# Mutations in a minibinder against a bacterial helix-turn-helix domain protein

A phenylalanine in a loop marks this site on the target, a bacterial helix-turn-helix domain protein. The site also takes in the N-terminus, neighboring helices and a short strand. All structures and binding effects described here are computed, and none has been tested experimentally.

Target sequence: MLQHLGQTIRTLRKHKHITLNEFAAKLNVSPGYLSNLETAKTDTITLDLLQKLQEELNLFPALTQETDSQHHELHFRLQRLCQVLQQVHDTAPELANFFIAHVEKGLEIYSSS

Starting binder, 73 residues: DDDLTVEIEVDGDDPTITLRAKEADLEKVKKLFRRLFREVRSNPSLSKKIRKKIIKKLKLLKRFFKELVKLSQ

Modelled complex:
Amino acid sequence: MLQHLGQTIRTLRKHKHITLNEFAAKLNVSPGYLSNLETAKTDTITLDLLQKLQEELNLFPALTQETDSQHHELHFRLQRLCQVLQQVHDTAPELANFFIAHVEKGLEIYSSS
Amino acid sequence: DDDLTVEIEVDGDDPTITLRAKEADLEKVKKLFRRLFREVRSNPSLSKKIRKKIIKKLKLLKRFFKELVKLSQ
């Protein structure tokens, strides 16, 4: 079962020109583990990793709408927010800049913990 | 010594689900998840919050498994 998954991961990763080390870092796994997964030398995988693989490679297109439903909701919210901020910026740029600055400040505080 | 197992680890409030799979067909997958859902729903050691999280994750994992079986066809 995981043999075919490993082959598909490797094929899709190489098609996207992503190195093993780059992809392992993106997935938050060791390069050794990813290599073992791609060559079917391991028979275990976490659900969290399966989700990350689906998000990065779209391994199973039939799952895109259902697997990513929470991310689709966030995506729609972000898209609408962007549209609204662009409209506000066109007519009241200082107000749009005020909203953007508050988000940037909040993210800065979060990142500096 | 099964070809298909699911391990659920509860450490804190975010359950971890690990799949071990060598060979399985769709009927083995359906049987496994029916057993898993029954065991999780009837386990008195799980809080209501943790039980709900595990069931949600198992539903997602079952959908991945069905696609993994198709990929192996």

The binder pairs its second strand with the target's strand and lays its second helix against target L5, L47 and F60. Mutations always refer to the binder, and each step modifies the running best, initially the starting design.

## Step 1: R20E and S72D

Binder R20 touches target T44 and forms a salt bridge with D43, while S72 grazes target M1 and H4. The mutations are predicted to leave binding about unchanged and are not kept. E20 still touches both partners, and D72 meets M1. The salt bridge appears dispensable, unless D72 offsets its loss.

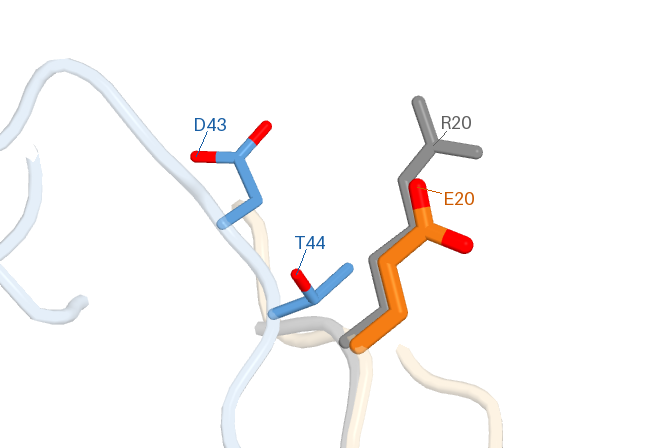
R20E beside target D43 and T44, with the old side chain gray, the new one orange and target residues blue. The close-ups each come from a single predicted structure, whose polar contacts are dashed; some don't hold up in repeat predictions, and the text doesn't count them.

## Step 2: L19I and R20K

Binder L19 lies against target I45, sharing a backbone hydrogen bond, and R20 contacts D43 and T44. Against the running best, the variant is predicted to be much the same binder and is set aside. I19 keeps the bond and also reaches target T46 and L47, whereas K20 touches only D43. Both conservative exchanges plausibly preserve the strand pairing.

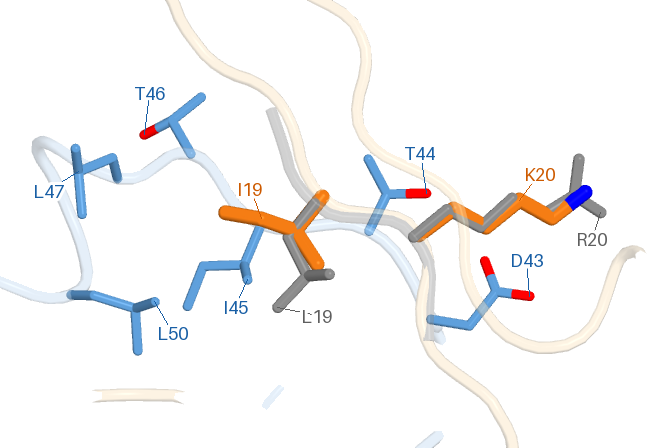
L19I and R20K near target D43 to L47, with the old binder laid onto the new pose.

## Step 3: R20H, L60N, R63Y and L68W

Binder R20 contacts target D43 and T44, and L60 contacts L47 and Q51. R63 meets target L63 and E66, while L68 covers M1, L5 and F60. There is reason to expect weaker binding from this set, which is dropped. H20 hydrogen-bonds to target T44, and W68 bonds to the M1 backbone and additionally reaches L2 and L50. However, N60 and Y63 make little contact, both salt bridges vanish, and binder L71 leaves target L5. These losses may outweigh the gains.

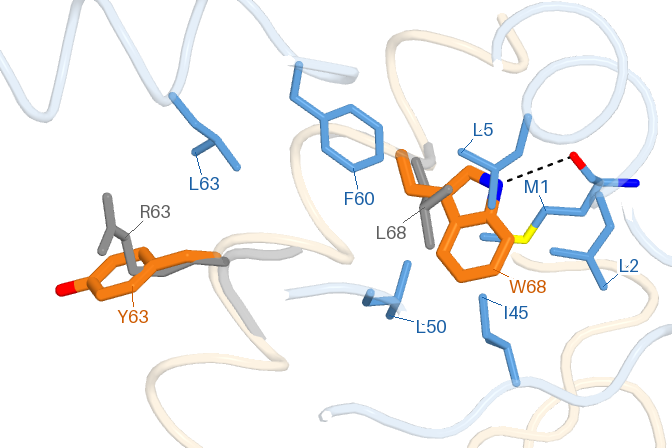
L68W and R63Y near target M1, L5, F60 and L63, with the old binder laid onto the new pose.

## Step 4: L60I and S72E

Binder L60 rests on target L47 and Q51, and S72 only brushes M1 and H4. The pair is predicted to strengthen binding and becomes the running best. E72 hydrogen-bonds to the backbone of target Q3, H4 and L5 and to the H4 side chain. Its carboxylate probably caps the helix start, where backbone amides lack partners. Binder L68 gains target L2, while I60 recedes and I17 loses side-chain contact with L47. The cap is a likely contributor, but its effect is not isolated.

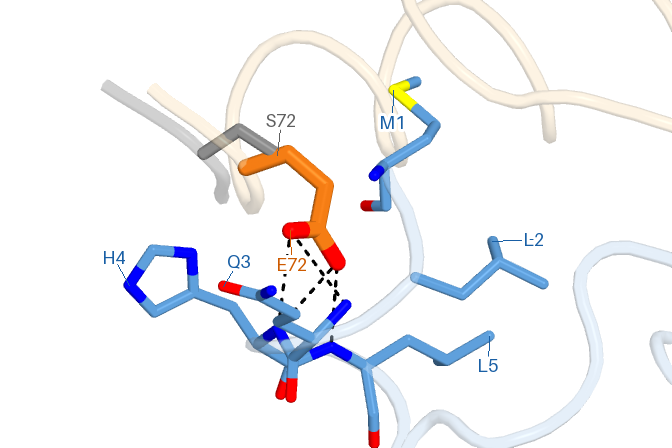
S72E beside target M1 to L5.

## Step 5: R20I and E72S

Binder R20 pairs with target D43, and E72 caps the target's first helix. Against the running best, the variant is predicted to be a poorer binder and is discarded. I20 makes scant contact, and S72 bonds only to the target M1 backbone. Losing the salt bridge and cap together may explain the decline.

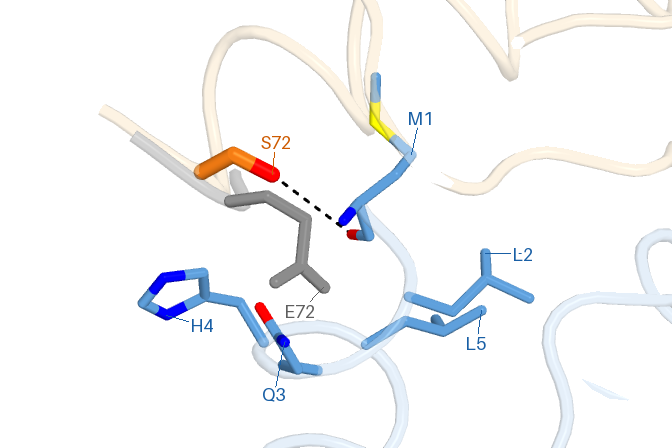
E72S beside target M1 to L5.

## Step 6: L71F and E72N

Binder L71 sits against target H4, L5 and F60, next to the E72 cap. These mutations can be expected to weaken binding and are not retained. F71 adds target T8, but neutral N72 exchanges the cap for a bond to the M1 backbone. Any benefit from the ring seems insufficient to compensate.

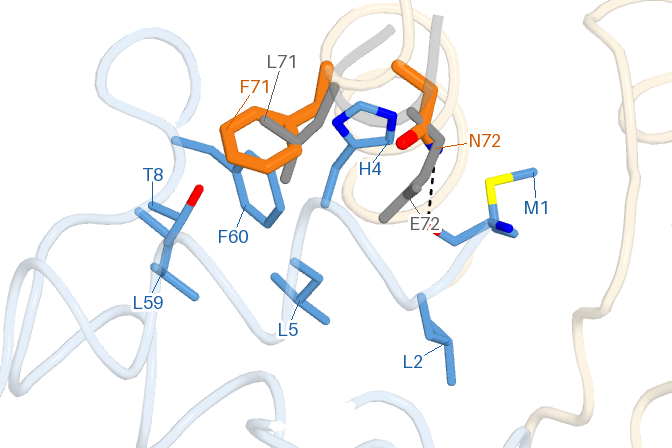
E72N and L71F near target M1, H4, L5, T8 and F60.

## Step 7: L68H and E72L

Binder L68 contacts target M1, L2 and L5, and E72 bonds to the helix start. The changes are predicted to weaken binding sharply and are dropped. H68 bonds to the target M1 backbone but places a polar ring against L5 and F60. L72 touches H4 without capping the helix, and binder L71 loses L5. The chemistry seems mismatched at both positions.

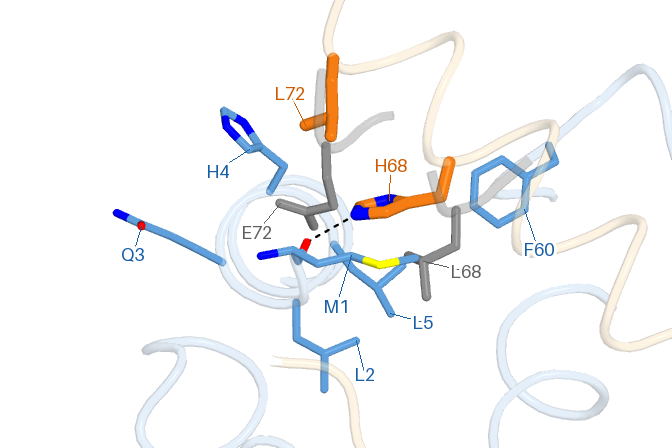
L68H and E72L near target M1 to L5 and F60.

## Step 8: L68K and E72K

Lysines replace binder L68, which touches target M1, L2 and L5, and the capping E72. Against the running best, this is predicted to give a far poorer binder, and it is discarded. K68 contacts target M1 and F60, K72 hardly reaches H4, and binder L71 loses H4 and L5. Target D48 gains a salt bridge with binder K57 but also nears the like-charged D14. Positive charge probably suits neither the nonpolar patch nor the helix start.

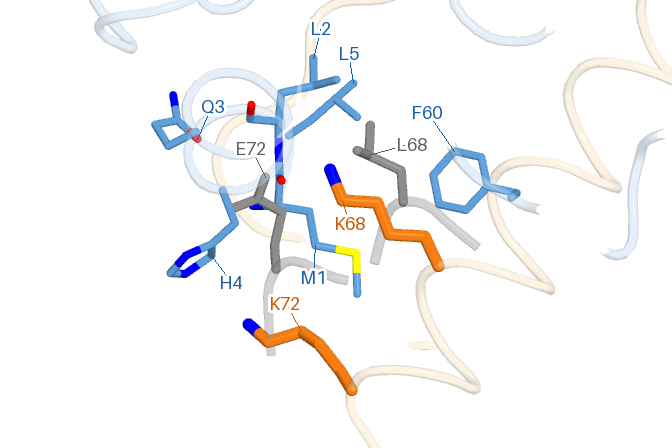
L68K and E72K near target M1 to L5 and F60.

## Step 9: K57L, E67D, L71R and E72S

Binder K57 touches target L47, and E67 touches F60 and L63. L71 covers target H4, L5 and F60, beside the E72 cap. There is reason to expect much weaker binding, and the set is not kept. The model cannot place this variant reliably, so contacts offer no explanation. Arginine beside target L5 and F60 is one possible liability.

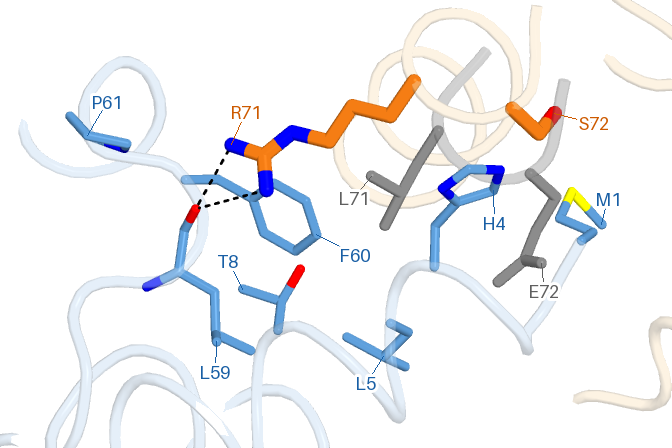
E72S and L71R near target M1, H4, L5, T8 and F60.

## Step 10: I17L, L26P, L46Y and L71M

Binder I17 shares a backbone bond with target L47, L71 contacts H4, L5 and F60, and binder L26 and L46 lack steady partners. The set is predicted to strengthen binding and becomes the running best. L17 restores side-chain contact with target L47, and M71 keeps its predecessor's partners, although binder K22 loses its backbone bond to M1. Better nonpolar fit may help, but P26 and Y46, still without steady contacts, could act through the fold.

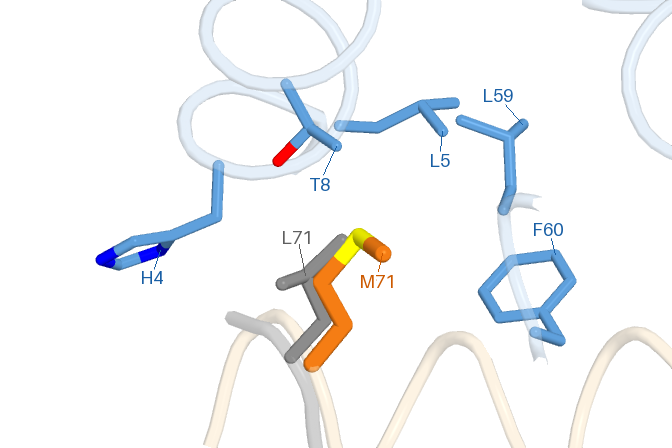
L71M near target H4, L5, T8 and F60.

## Step 11: A21F, L68W and E72R

Binder A21 touches target M1 and bonds to the D43 backbone, L68 covers L2, L5 and F60, and E72 forms the cap. Against the running best, the result is predicted to be a far poorer binder and is dropped. F21 adds target L2 and W68 adds M1 and L50, but R72 makes no capping bonds and binder M71 shifts from L5 toward T8. Crowding and reversed charge may both contribute.

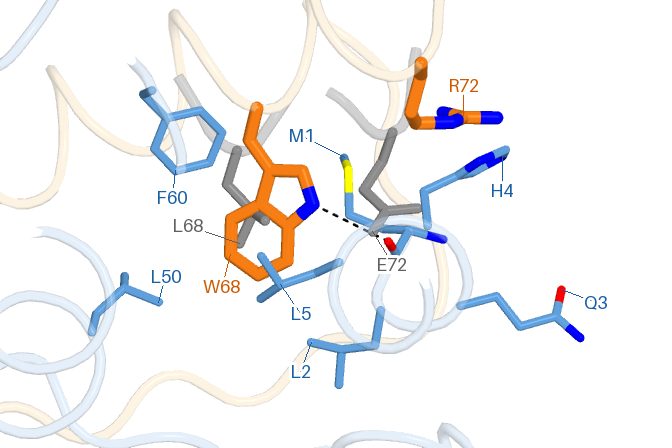
L68W and E72R near target M1 to L5, L50 and F60.

## Step 12: L17A and E67D

Binder L17 lies on target L47, and E67 spans F60 and L63. Shortening both can be expected to weaken binding greatly, and neither change is kept. A17 retains only the backbone bond, and D67 no longer reaches target L63. Each uncovers a leucine, suggesting that side-chain length matters at one or both positions.

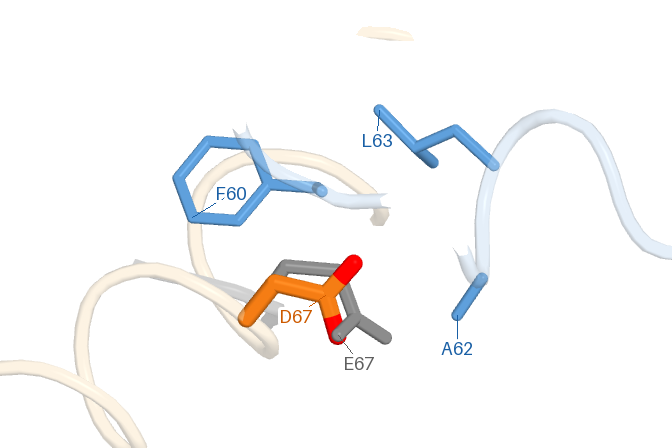
E67D near target F60, A62 and L63.

## Step 13: L17M, E23A and F65L

Binder L17 contacts target L47, while E23 grazes M1 and F65 rests against it. The mutations are predicted to strengthen binding and become the running best. M17 keeps both backbone and side-chain contact, A23 remains peripheral, and L65 has no steady partner. These contacts do not explain the gain.

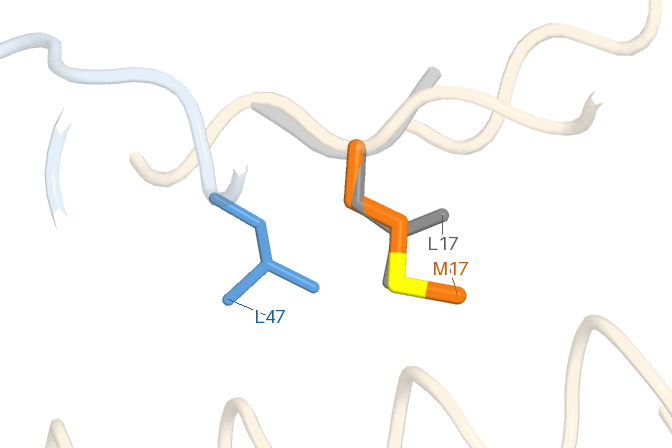
L17M beside target L47.

## Step 14: R20F, A23K and E72S

Binder R20 contacts target D43 and T44, A23 skims M1, and E72 supplies the cap. Against the running best, binding is predicted to be about the same, and the variant is set aside. F20 lies across D43 and T44, K23 stays peripheral, and S72 bonds to the M1 backbone. Unlike in step 5, losing both salt bridge and cap appears tolerable, perhaps because the ring or the intervening mutations compensate.

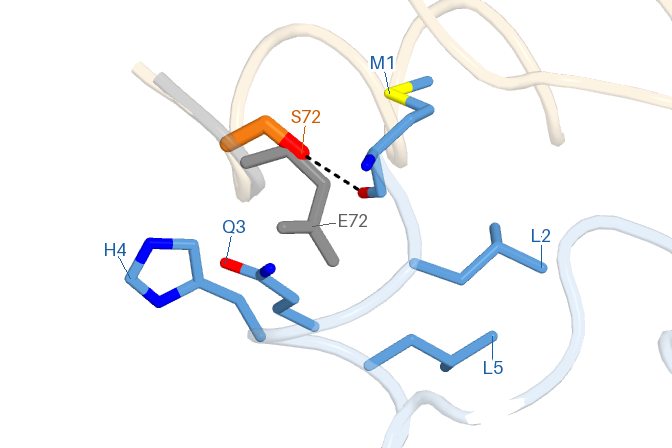
E72S beside target M1 to L5.

## Step 15: L19Q, E67D and E72R

Binder L19 sits on target I45, E67 on F60 and L63, and E72 at the helix start. There is reason to expect far weaker binding, and the set is discarded. No reliable bound structure emerges. E67D and E72R have each accompanied large predicted losses before, and glutamine may suit I45 poorly, so the cause is unresolved.

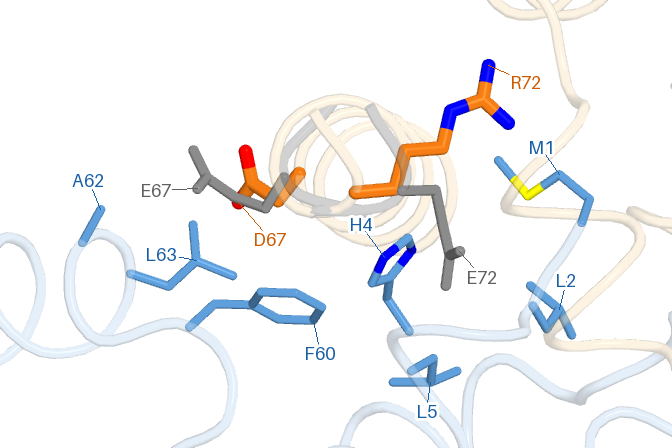
E72R and E67D near target H4, L5, F60 and L63, with the variant laid onto the earlier design's pose.

## Step 16: T18A and V69L

Binder T18 lightly touches target T44, I45 and T46, and V69 brushes M1. The pair is predicted to leave binding essentially unchanged and is not adopted. A18 remains marginal and L69 settles against M1, while binder R20 loses target T44 and K22 loses D43. These small changes may cancel.

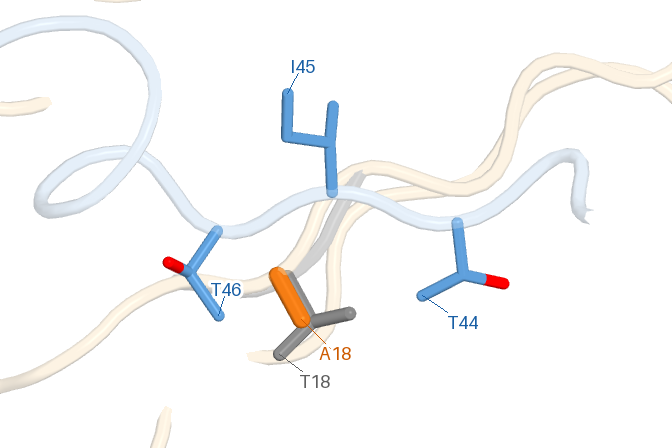
T18A beside target T44, I45 and T46.

## Step 17: R63L and E72S

Binder R63 touches target L63 and forms a salt bridge with E66, while E72 caps the helix. Against the running best, the variant is predicted to be a comparable binder and is not kept. The new leucine scarcely reaches either partner, and S72 again bonds to the target M1 backbone. Neither this bridge nor the cap appears essential in this background.

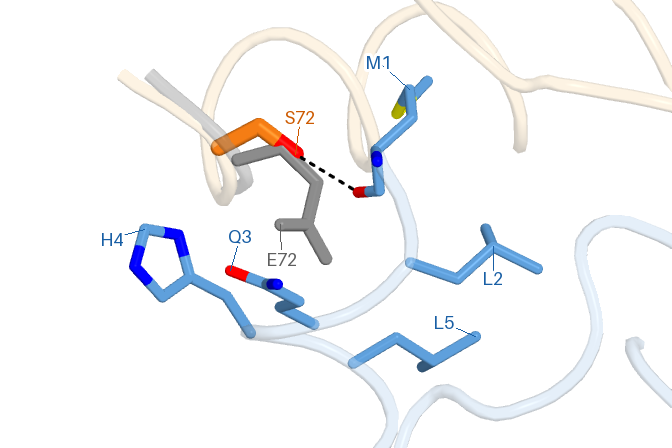
E72S beside target M1 to L5.

## Step 18: L19Q and F64W

Binder L19 contacts target I45, and F64 nestles among L47, L50, Q51, Q54, F60 and L63. These mutations can be expected to weaken binding severely and are dropped. As with the previous L19Q variant, the binder's placement is uncertain. That recurrence casts suspicion on glutamine, although tryptophan could also overfill the pocket.

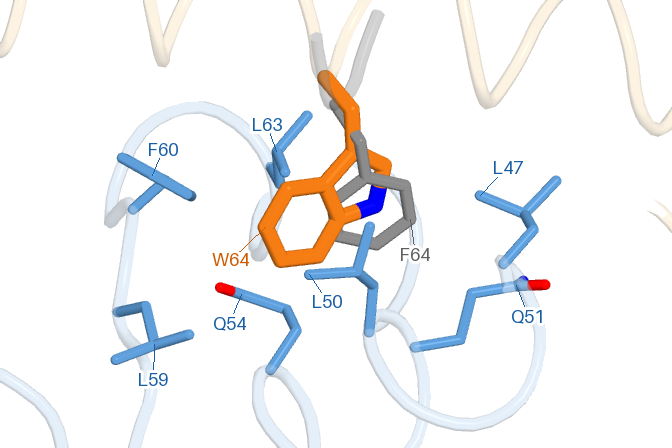
F64W among target L47, L50, Q51, Q54, F60 and L63.

## Step 19: A21R and F64Y

Binder A21 touches target M1 and bonds to the D43 backbone, and F64 occupies the pocket between L47 and F60. The pair is predicted to weaken binding and is discarded. R21 adds bonds to the target M1 backbone and touches L2, but Y64 loses L47 and binder E72 loses M1. The hydroxyl may suit the pocket poorly, or arginine may disturb the target's N-terminus.

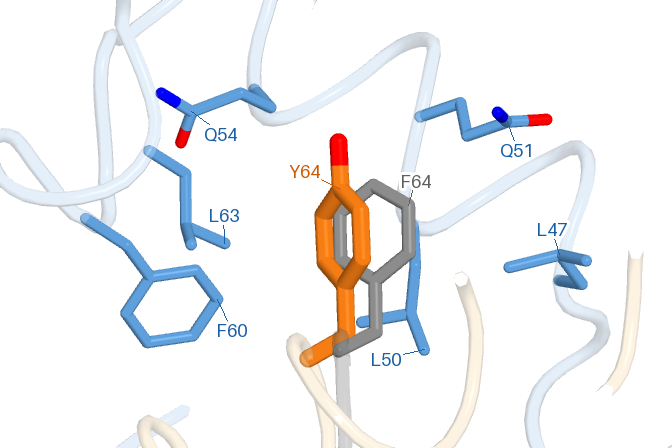
F64Y among target L47, L50, Q51, Q54, F60 and L63.

## What the target wants from a binder

The best design comes from step 13 and carries I17M, E23A, L26P, L46Y, L60I, F65L, L71M and S72E. It is predicted to bind far better than the start, with a confidently modeled interface.

Final sequence: DDDLTVEIEVDGDDPTMTLRAKAADPEKVKKLFRRLFREVRSNPSYSKKIRKKIIKKLKILKRFLKELVKMEQ

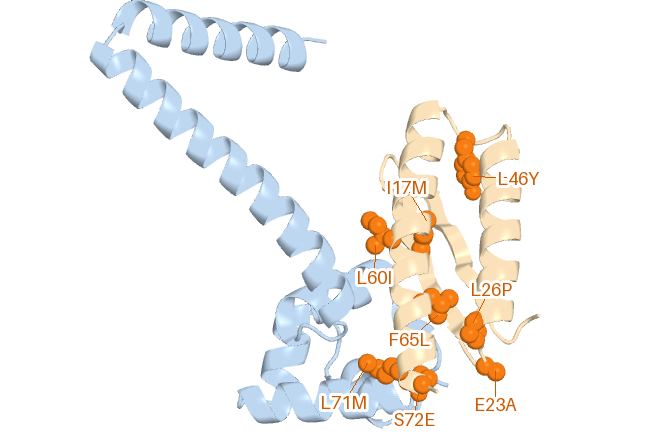
The final complex, with the target pale blue, the binder pale orange and side chains that differ from the start as orange spheres.

The predictions favor a strand whose binder positions 17, 19 and 21 make backbone bonds to target L47, I45 and D43. They favor methionine or leucine at 17, leucine or isoleucine at 19, and alanine at 21. Position 20 accepts varied chemistry.

On the binder's helix, they favor phenylalanine at 64 in the pocket between target L47 and F60, and glutamate at 67 reaching target F60 and L63. Leucine at 68 and methionine at 71 cover target L5 and F60. Glutamate at 72 caps the target's first helix, although serine is tolerated in some later variants.

The predictions disfavor alanine at 17, glutamine at 19, bulk at 21, larger rings at 64, aspartate at 67, bulky or polar replacements at 68, and positive charge at 72. Because every step combines mutations, these preferences remain inferences.